Substitutions in a minibinder against an IS110-like transposase protein

The starting design was a helical minibinder of 93 residues, modelled against the transposase IS110-like N-terminal domain-containing protein of Anaerococcus hydrogenalis. It sat with its fifth and sixth helices across a target helix, a neighbouring strand and the loops around them. All structures and binding outcomes described here were computed, and none was measured.

Target sequence, possibly a single domain of the protein: MISIGIDVSKSKSTVAALGFGKELIFKPFNIYHVKNDVNRLIGKIKSLDEDVKIIMEATEIYHIPILISLVNEGFFVSVINPIKNKRFCQALKF

Starting design: PESIEEVARRLPDRMEPEDLLEVILRKAREIDPDYARRISERRLLPLLQEMEEGGFTARNQYAIVVNAVEHGAQHGGDPERAIREILKAVRAQ

Co-folded model of the target and the binder:
Amino acid sequence: MISIGIDVSKSKSTVAALGFGKELIFKPFNIYHVKNDVNRLIGKIKSLDEDVKIIMEATEIYHIPILISLVNEGFFVSVINPIKNKRFCQALKF
Amino acid sequence: PESIEEVARRLPDRMEPEDLLEVILRKAREIDPDYARRISERRLLPLLQEMEEGGFTARNQYAIVVNAVEHGAQHGGDPERAIREILKAVRAQ
């Protein structure tokens, strides 16, 4: 199972993917909150052809359009408070 | 307690909006009863109806709304703002 972390800010998000052994599956990258970037993210996740766990870290409402797009594609997404759960953020800073 | 994902997986593709509303509100009360009391059913029910008309399954409606509830509860958010932002994003689809 691949873990996908999305660190959401106002205008962009940073995406990382970790495999079973915590290895980077792909180089972390940024997306803007626009349809083309979100669609490319969806395509990249689907290309992994594995079960994924998606975790979004957000402090406002800027994640909602991305959440809707991911859920519509059949992914389950957990949205967490970065202050309350910092372990994923630390893993992303390999 | 049953996770958001566990509840969502056992929901059918279609539900009456009123039935889905009750499932959502029950989970919201489990997550944070104070936040759940601030959720406007008058605004949430039309949102679910519009999502259904837009082709969202009941499972996806639940997952989207309850995730937003959980996040808003954690950040002291306003449920009405969350409903408005979901509606805005649904209409932009």

Binder helix 5 ran through the middle of the interface. Its N60 and I64 lay against the target helix, while its N67, H71, Q74 and H75 formed hydrogen bonds to the target backbone. Helix 6 covered target I61, I64 and P65 and supplied a salt bridge to target E60. Helix 1 rested on target F76, and binder F56 reached from a loop to target I68 and N72.

The first step made the substitution N60S in helix 5. Predicted effect on affinity: detrimental. The asparagine had rested against target V71, and with serine the binder could not be placed reliably. Serine is also polar but shorter, so it may have fallen short of the target helix. The starting design remained the current lead.

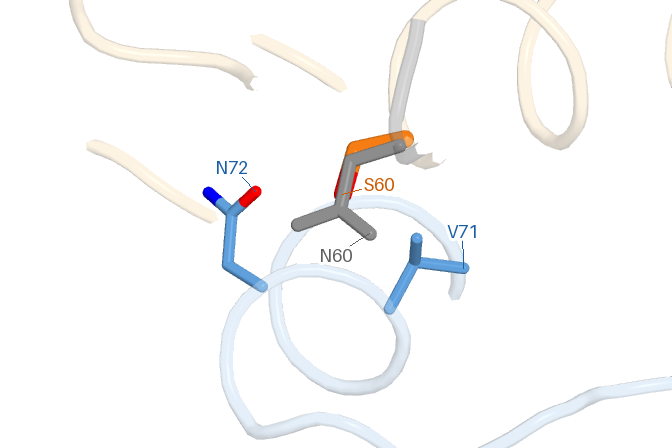
N60S laid onto the earlier pose near target V71 and N72, with the old side chain gray, the new one orange and target residues blue. These views use one predicted model apiece and draw its polar contacts as dashes; the discussion ignores those that don't recur across predictions.

The short version for E5Y, in helix 1: likely worse binding in the model. The glutamate had lain against target F76. Pairing that ring with another aromatic might seem attractive, but the variant gave no dependable pose, so there were no new contacts to explain the loss. The glutamate stayed.

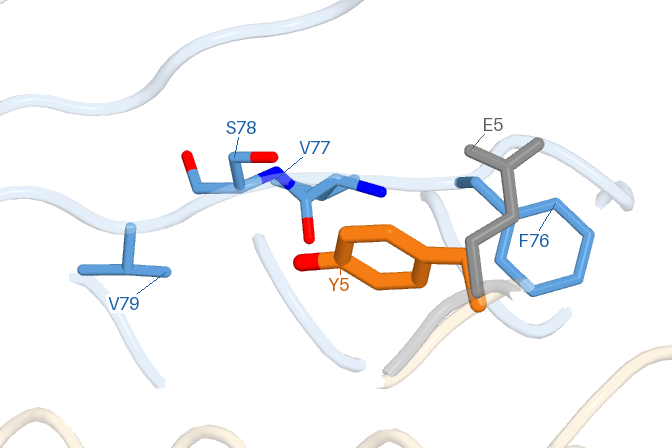
E5Y laid onto the earlier pose, with target F76, V77, S78 and V79.

The I64F variant was predicted to bind more weakly than the current lead. Binder I64, in helix 5, had fitted against the hydrophobic pair of target I68 and V71. Phenylalanine kept the hydrophobic character but left the binding mode uncertain, suggesting that shape mattered here as well.

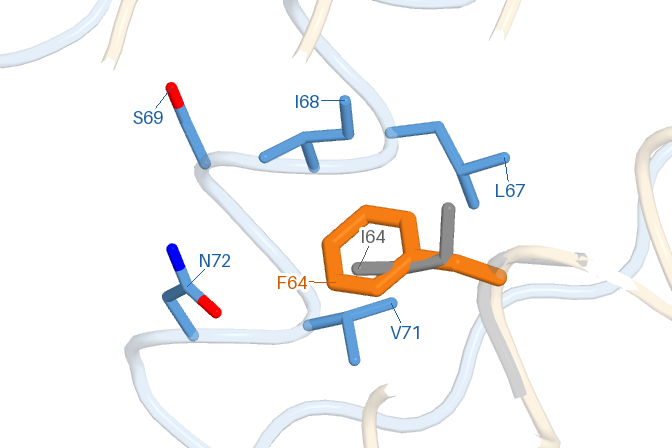
Binder I64F superposed on the earlier pose, beside target L67, I68, V71 and N72.

The next step combined N67F and H75M in helix 5. Expected effect on affinity: detrimental. Binder N67 had touched target L67 and bonded to the backbone of target V77, while binder H75 had bonded to the backbone of target A58 and leaned on target T59 and N81. No trustworthy pose emerged. Neither new side chain is suited to such hydrogen bonds, although the cost could not be assigned to either one.

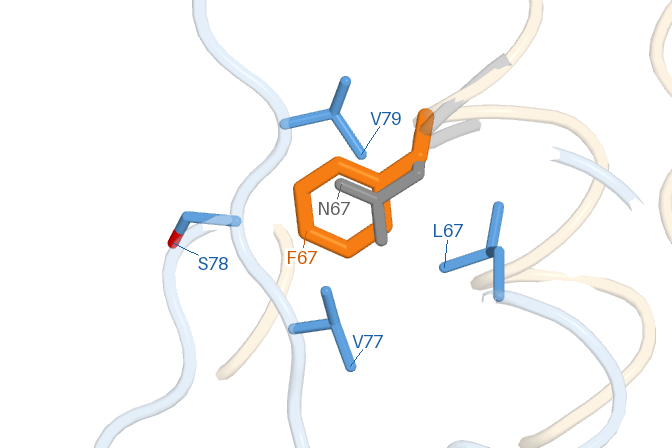
N67F laid onto the earlier pose, facing target L67, V77, S78 and V79.

The short version for binder I64V: worse predicted binding. Valine keeps the branching of isoleucine and is just one carbon smaller, yet the variant had no convincing placement. Taken with the phenylalanine result, this suggested that the surface of target I68 and V71 called for a closely matched side chain, neither larger nor smaller.

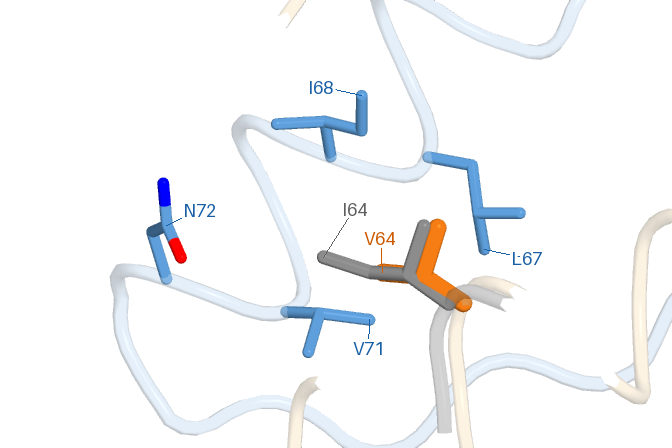
Binder I64V beside target L67, I68, V71 and N72.

The R59N variant was expected to bind about as well as the current lead. This helix 5 position made no lasting contact with the target as either arginine or asparagine, which probably explained why removing a positive charge mattered so little. The substitution was not carried forward.

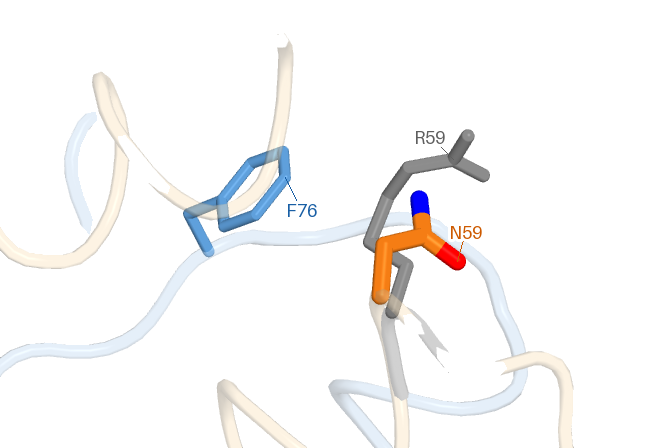
R59N, shown with target F76.

Modelled effect on affinity of R81A, in helix 6: detrimental. The arginine had formed a salt bridge with E60 in a target loop. Alanine has neither the reach nor the charge for that pairing, and its variant could not be positioned with confidence. The salt bridge may therefore have helped to anchor helix 6.

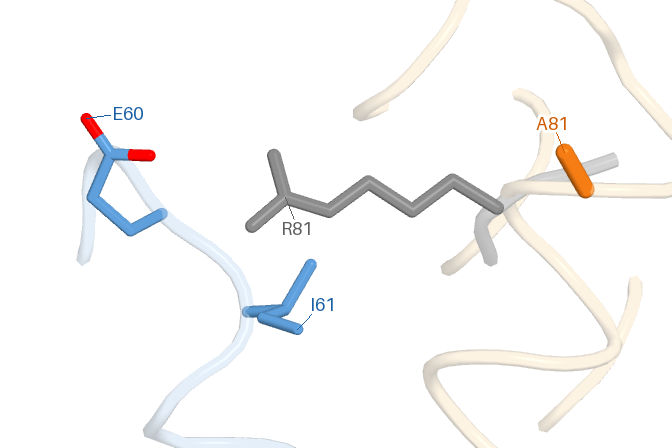
R81A near target E60 and I61.

The short version for N67E with E70K, both in helix 5: binding was predicted to worsen. Binder N67 had bonded to the target strand at V77, whereas binder E70 had only grazed target V79. The pair introduced one negative charge and reversed another, and the resulting pose was too uncertain to show which change was responsible.

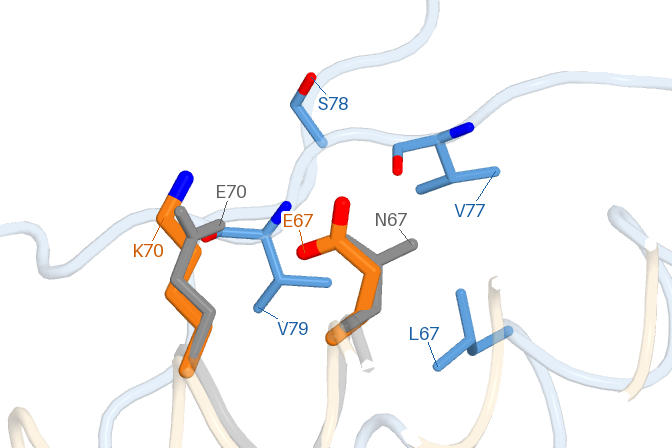
N67E and E70K laid onto the earlier pose, with target L67, V77, S78 and V79.

The variant carrying H75S and I86Y was expected to show weaker binding than the current lead. Binder H75 had bonded to the backbone of target A58, and binder I86, in helix 6, had sat against target I64. Serine may have been too short or tyrosine too bulky, but no reliable pose was available to judge either idea.

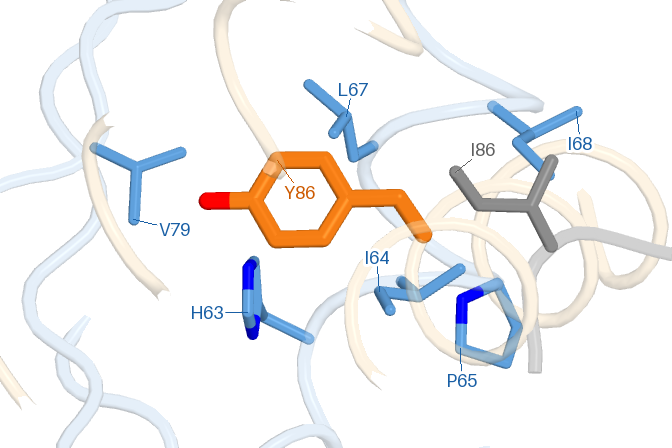
I86Y superposed on the earlier pose, among target H63, I64, P65, L67 and I68.

Computed effect on affinity of E85I, in helix 6: detrimental. The glutamate had lain against target I61, so a hydrophobic replacement looked chemically reasonable, yet the model settled on no clear arrangement. One possibility is that glutamate offered its flexible carbon stem to the target while keeping its charge in water, which isoleucine cannot imitate. The starting design was still the current lead.

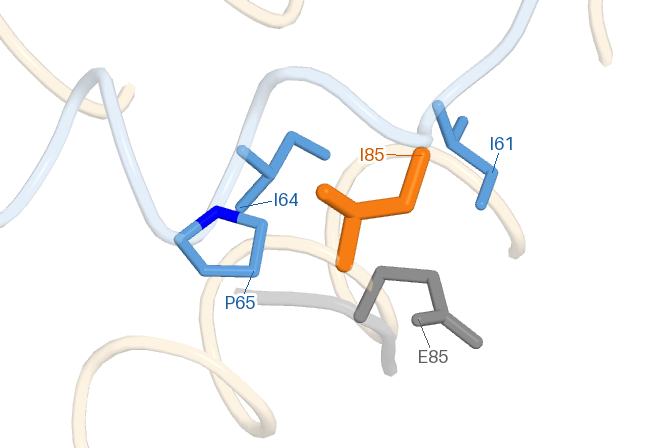
E85I laid onto the earlier pose, near target I61, I64 and P65.

The short version for A63H, in helix 5: likely better binding in the model. The alanine had scarcely reached target V71. Histidine lay against both target V71 and F76 and formed a hydrogen bond to the backbone of target V77, although binder N67 lost its packing against target L67. A flat ring with polar nitrogens seemed well suited to a spot where hydrophobic side chains bordered accessible backbone. This variant became the current lead.

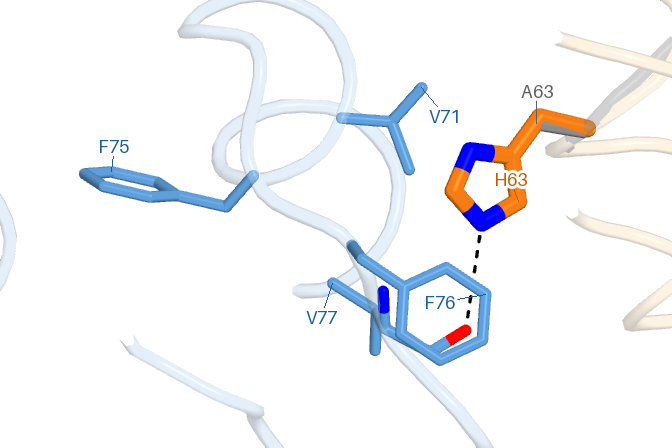
Binder A63H with target V71, F75, F76 and V77.

The binder H63R variant was predicted to bind more weakly than the current lead. Histidine had bridged target V71, F76 and the V77 backbone, whereas arginine yielded no credible pose. Arginine can also donate hydrogen bonds, but it is long, flexible and charged, so the site apparently rewarded the compact ring more than size alone. Histidine was retained.

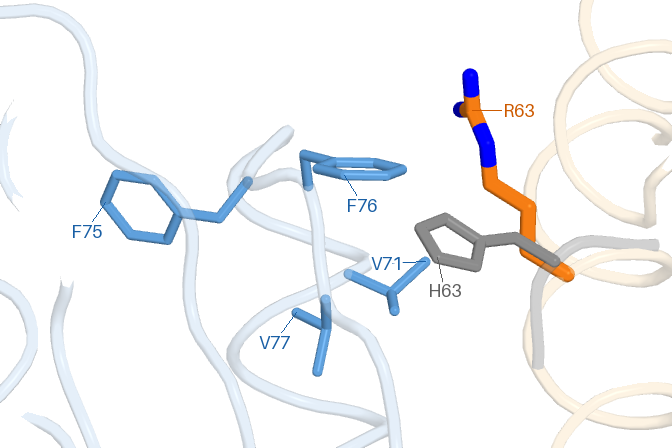
Binder H63R with target V71, F75, F76 and V77.

Predicted effect on affinity of G77I, in the loop between helices 5 and 6: beneficial. Glycine had made no persistent contact, while isoleucine settled against target E60 and I61. Nearby, binder H71 exchanged its hydrogen bond to the backbone of target A58 for one to that of target E60. The gain plausibly came from covering more of the target loop with a hydrophobic side chain. G77I joined A63H in the current lead.

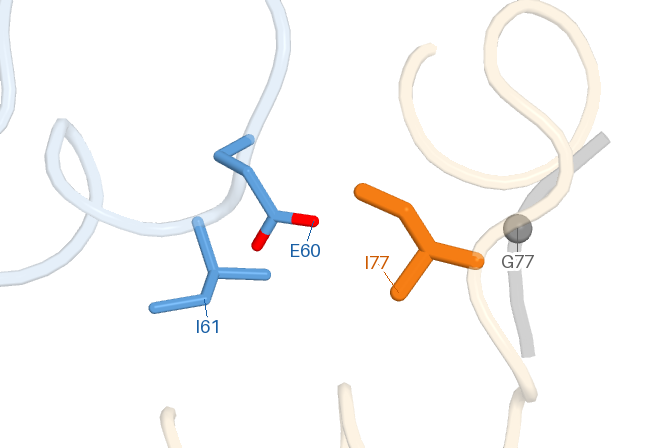
G77I beside target E60 and I61.

The short version for A89L, in helix 6: likely no change in predicted binding. Alanine had touched target P65, and leucine extended to target I64 and I68 as well. Binder N67 and E85 picked up target L67 and I64, respectively, while binder Q93 lost a contact with target I68. The broader packing brought no clear benefit, for reasons the contacts did not reveal, and alanine stayed.

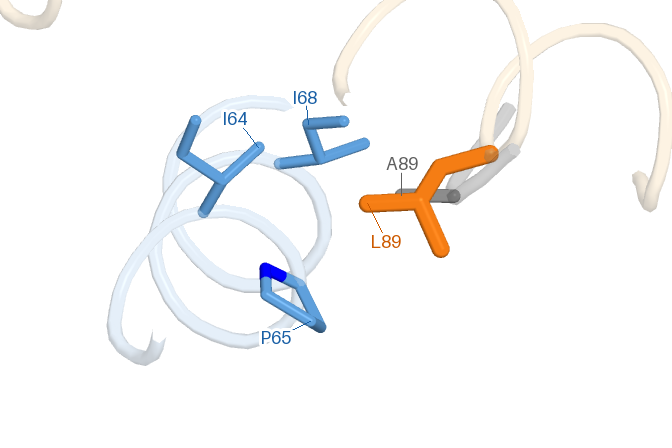
A89L with target I64, P65 and I68.

The variant combining E5F and I77N was expected to bind less tightly than the current lead. Phenylalanine rested on target F76, as glutamate had, but asparagine only brushed target I61 and no longer covered target E60. Binder N67 regained target L67 and binder H71 its bond to target A58, while contacts with target T59 and I68 were lost. Giving up the loop isoleucine was a plausible cause, though E5F could have contributed. Neither was kept.

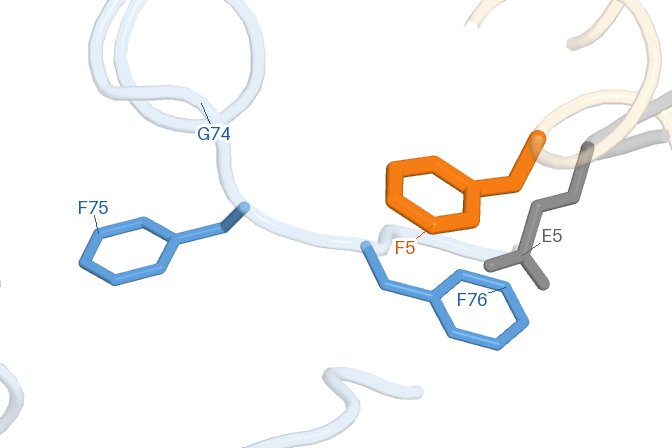
E5F near target G74, F75 and F76.

Expected effect on affinity of binder N60I: detrimental. Where asparagine had met target V71, isoleucine met target I68, V71 and N72, but the whole binder shifted. Helix 5 made new contacts along the target helix, while binder F56 came away from target I68 and N72 and binder H63 lost its bond to the backbone of target V77. Extra local packing seemed to have come at the expense of the wider fit, and asparagine remained.

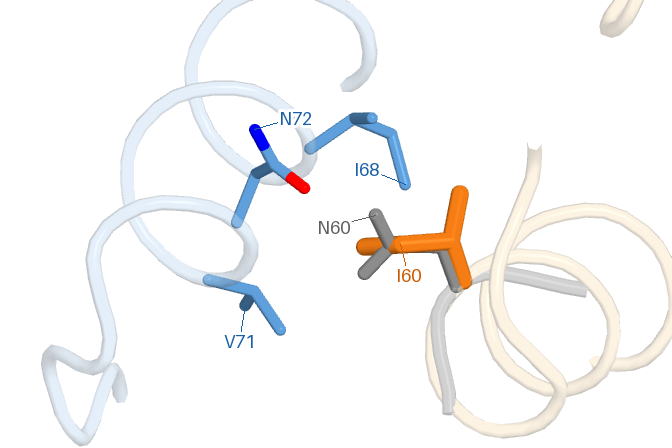
N60I with target I68, V71 and N72, the old binder laid onto the new pose.

The short version for N67E with H75G: likely far better binding, according to the prediction. In the current lead, binder N67 had only skimmed target L67, V77 and V79. Glutamate lay against target S78 and formed a hydrogen bond to the backbone of target V79. Glycine gave up the histidine's bond to target A58 and its packing against target T59, leaving only a faint contact with target N81. Binder H71 let go of target T59 and the E60 backbone, bonded again to the A58 backbone and reached target N81, whose backbone also bonded to binder Q74.

The longer glutamate may have reached the target strand more easily, while glycine may have made room for its neighbours. Neither could take the credit alone. N67E had fared worse alongside E70K in the starting design, as had other pairs that replaced binder H75, so a paired result was a poor guide to its individual members. Both substitutions entered the current lead.

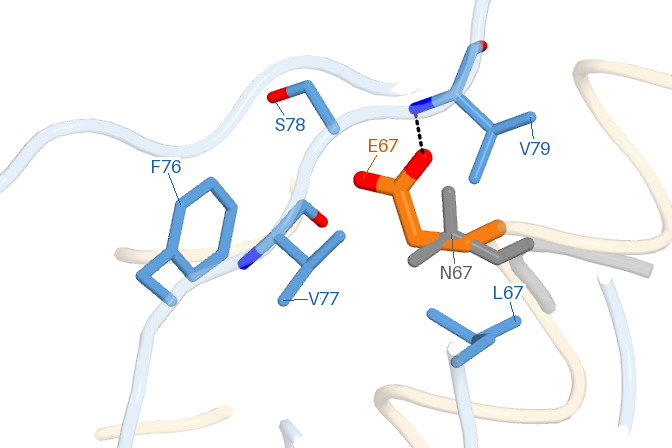
N67E beside target L67, V77, S78 and V79.

The variant with E5F and I86L was predicted to bind far more weakly than the current lead. Binder position 5 still touched target F76 and position 86 still touched target I64, although binder H71 lost its contact with target N81. These small differences did not explain so large a drop. Every variant with an aromatic residue at position 5 or a replacement for binder I86 had fared worse, so either substitution could have been involved. Both were set aside.

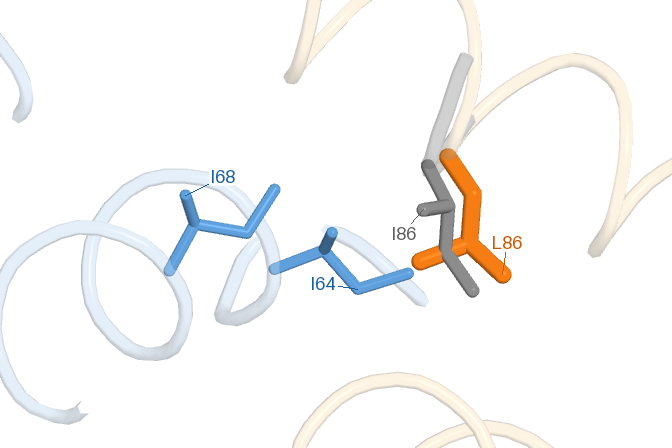
I86L beside target I64 and I68.

Modelled effect on affinity of A82Y, in helix 6: beneficial. Alanine had hardly reached target I64. Tyrosine lay against target I61 and I64 and formed a hydrogen bond with target H63. Binder H71 traded its contact with target H63 for one with target I80, and binder N60 gained a hydrogen bond to target N72. Tyrosine probably suited this site because its ring could cover hydrophobic side chains while its hydroxyl served a polar partner. The substitution was carried forward.

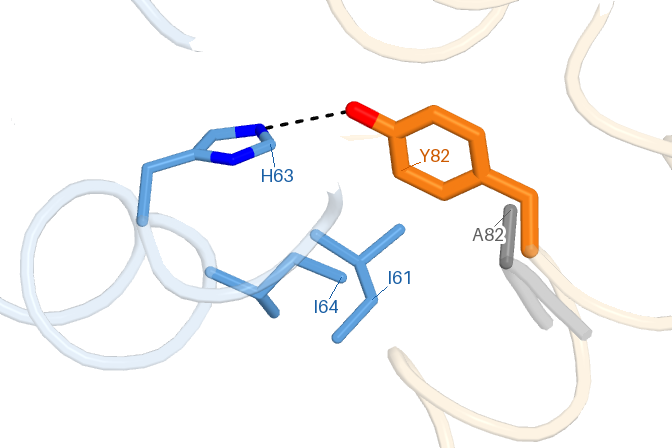
A82Y with target I61, H63 and I64.

The best design of the series thus carried A63H, N67E, H75G, G77I and A82Y. It was predicted to bind far better than the starting design, and its interface was modelled with confidence.

Final design: PESIEEVARRLPDRMEPEDLLEVILRKAREIDPDYARRISERRLLPLLQEMEEGGFTARNQYHIVVEAVEHGAQGGIDPERYIREILKAVRAQ

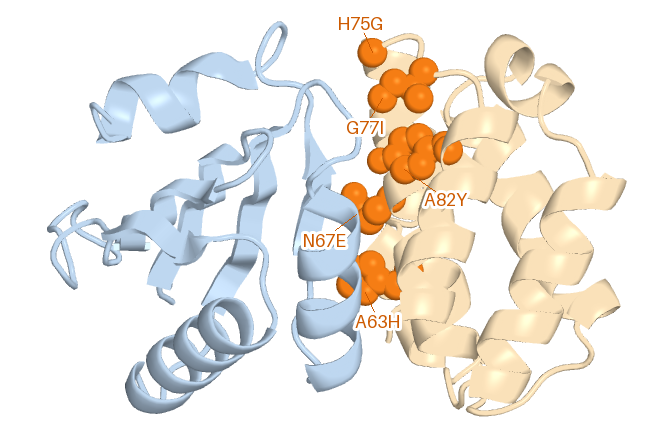
The final complex, with the target pale blue, the binder pale orange and the side chains that differ from the start as orange spheres.

Against this target, the predictions favored a binder that paired hydrogen bonds to the backbone with closely fitted hydrophobic packing. Helix 5 carried the backbone bonds, with binder H63, E67, H71 and Q74 reaching target V77, V79, A58 and N81, respectively. Position 63 did best with a compact polar ring, and glutamate at 67 was favored together with glycine at 75. Over target I68, V71 and N72, the preferred arrangement kept binder F56, a polar asparagine at 60 and isoleucine at 64. Around target E60 to I64, it used a hydrophobic isoleucine at binder position 77, arginine at 81 for the salt bridge and tyrosine at 82, while retaining binder E85 and I86.

The predictions argued against resizing binder I64, replacing binder N60 with serine or isoleucine, putting arginine at 63 or removing it from 81. They also disfavored an aromatic residue at binder position 5 and isoleucine at 85, even though both positions faced hydrophobic target residues. Added bulk was favored where a small residue had left nearby target surface almost untouched, and where the binder could reach that surface without leaving its pose.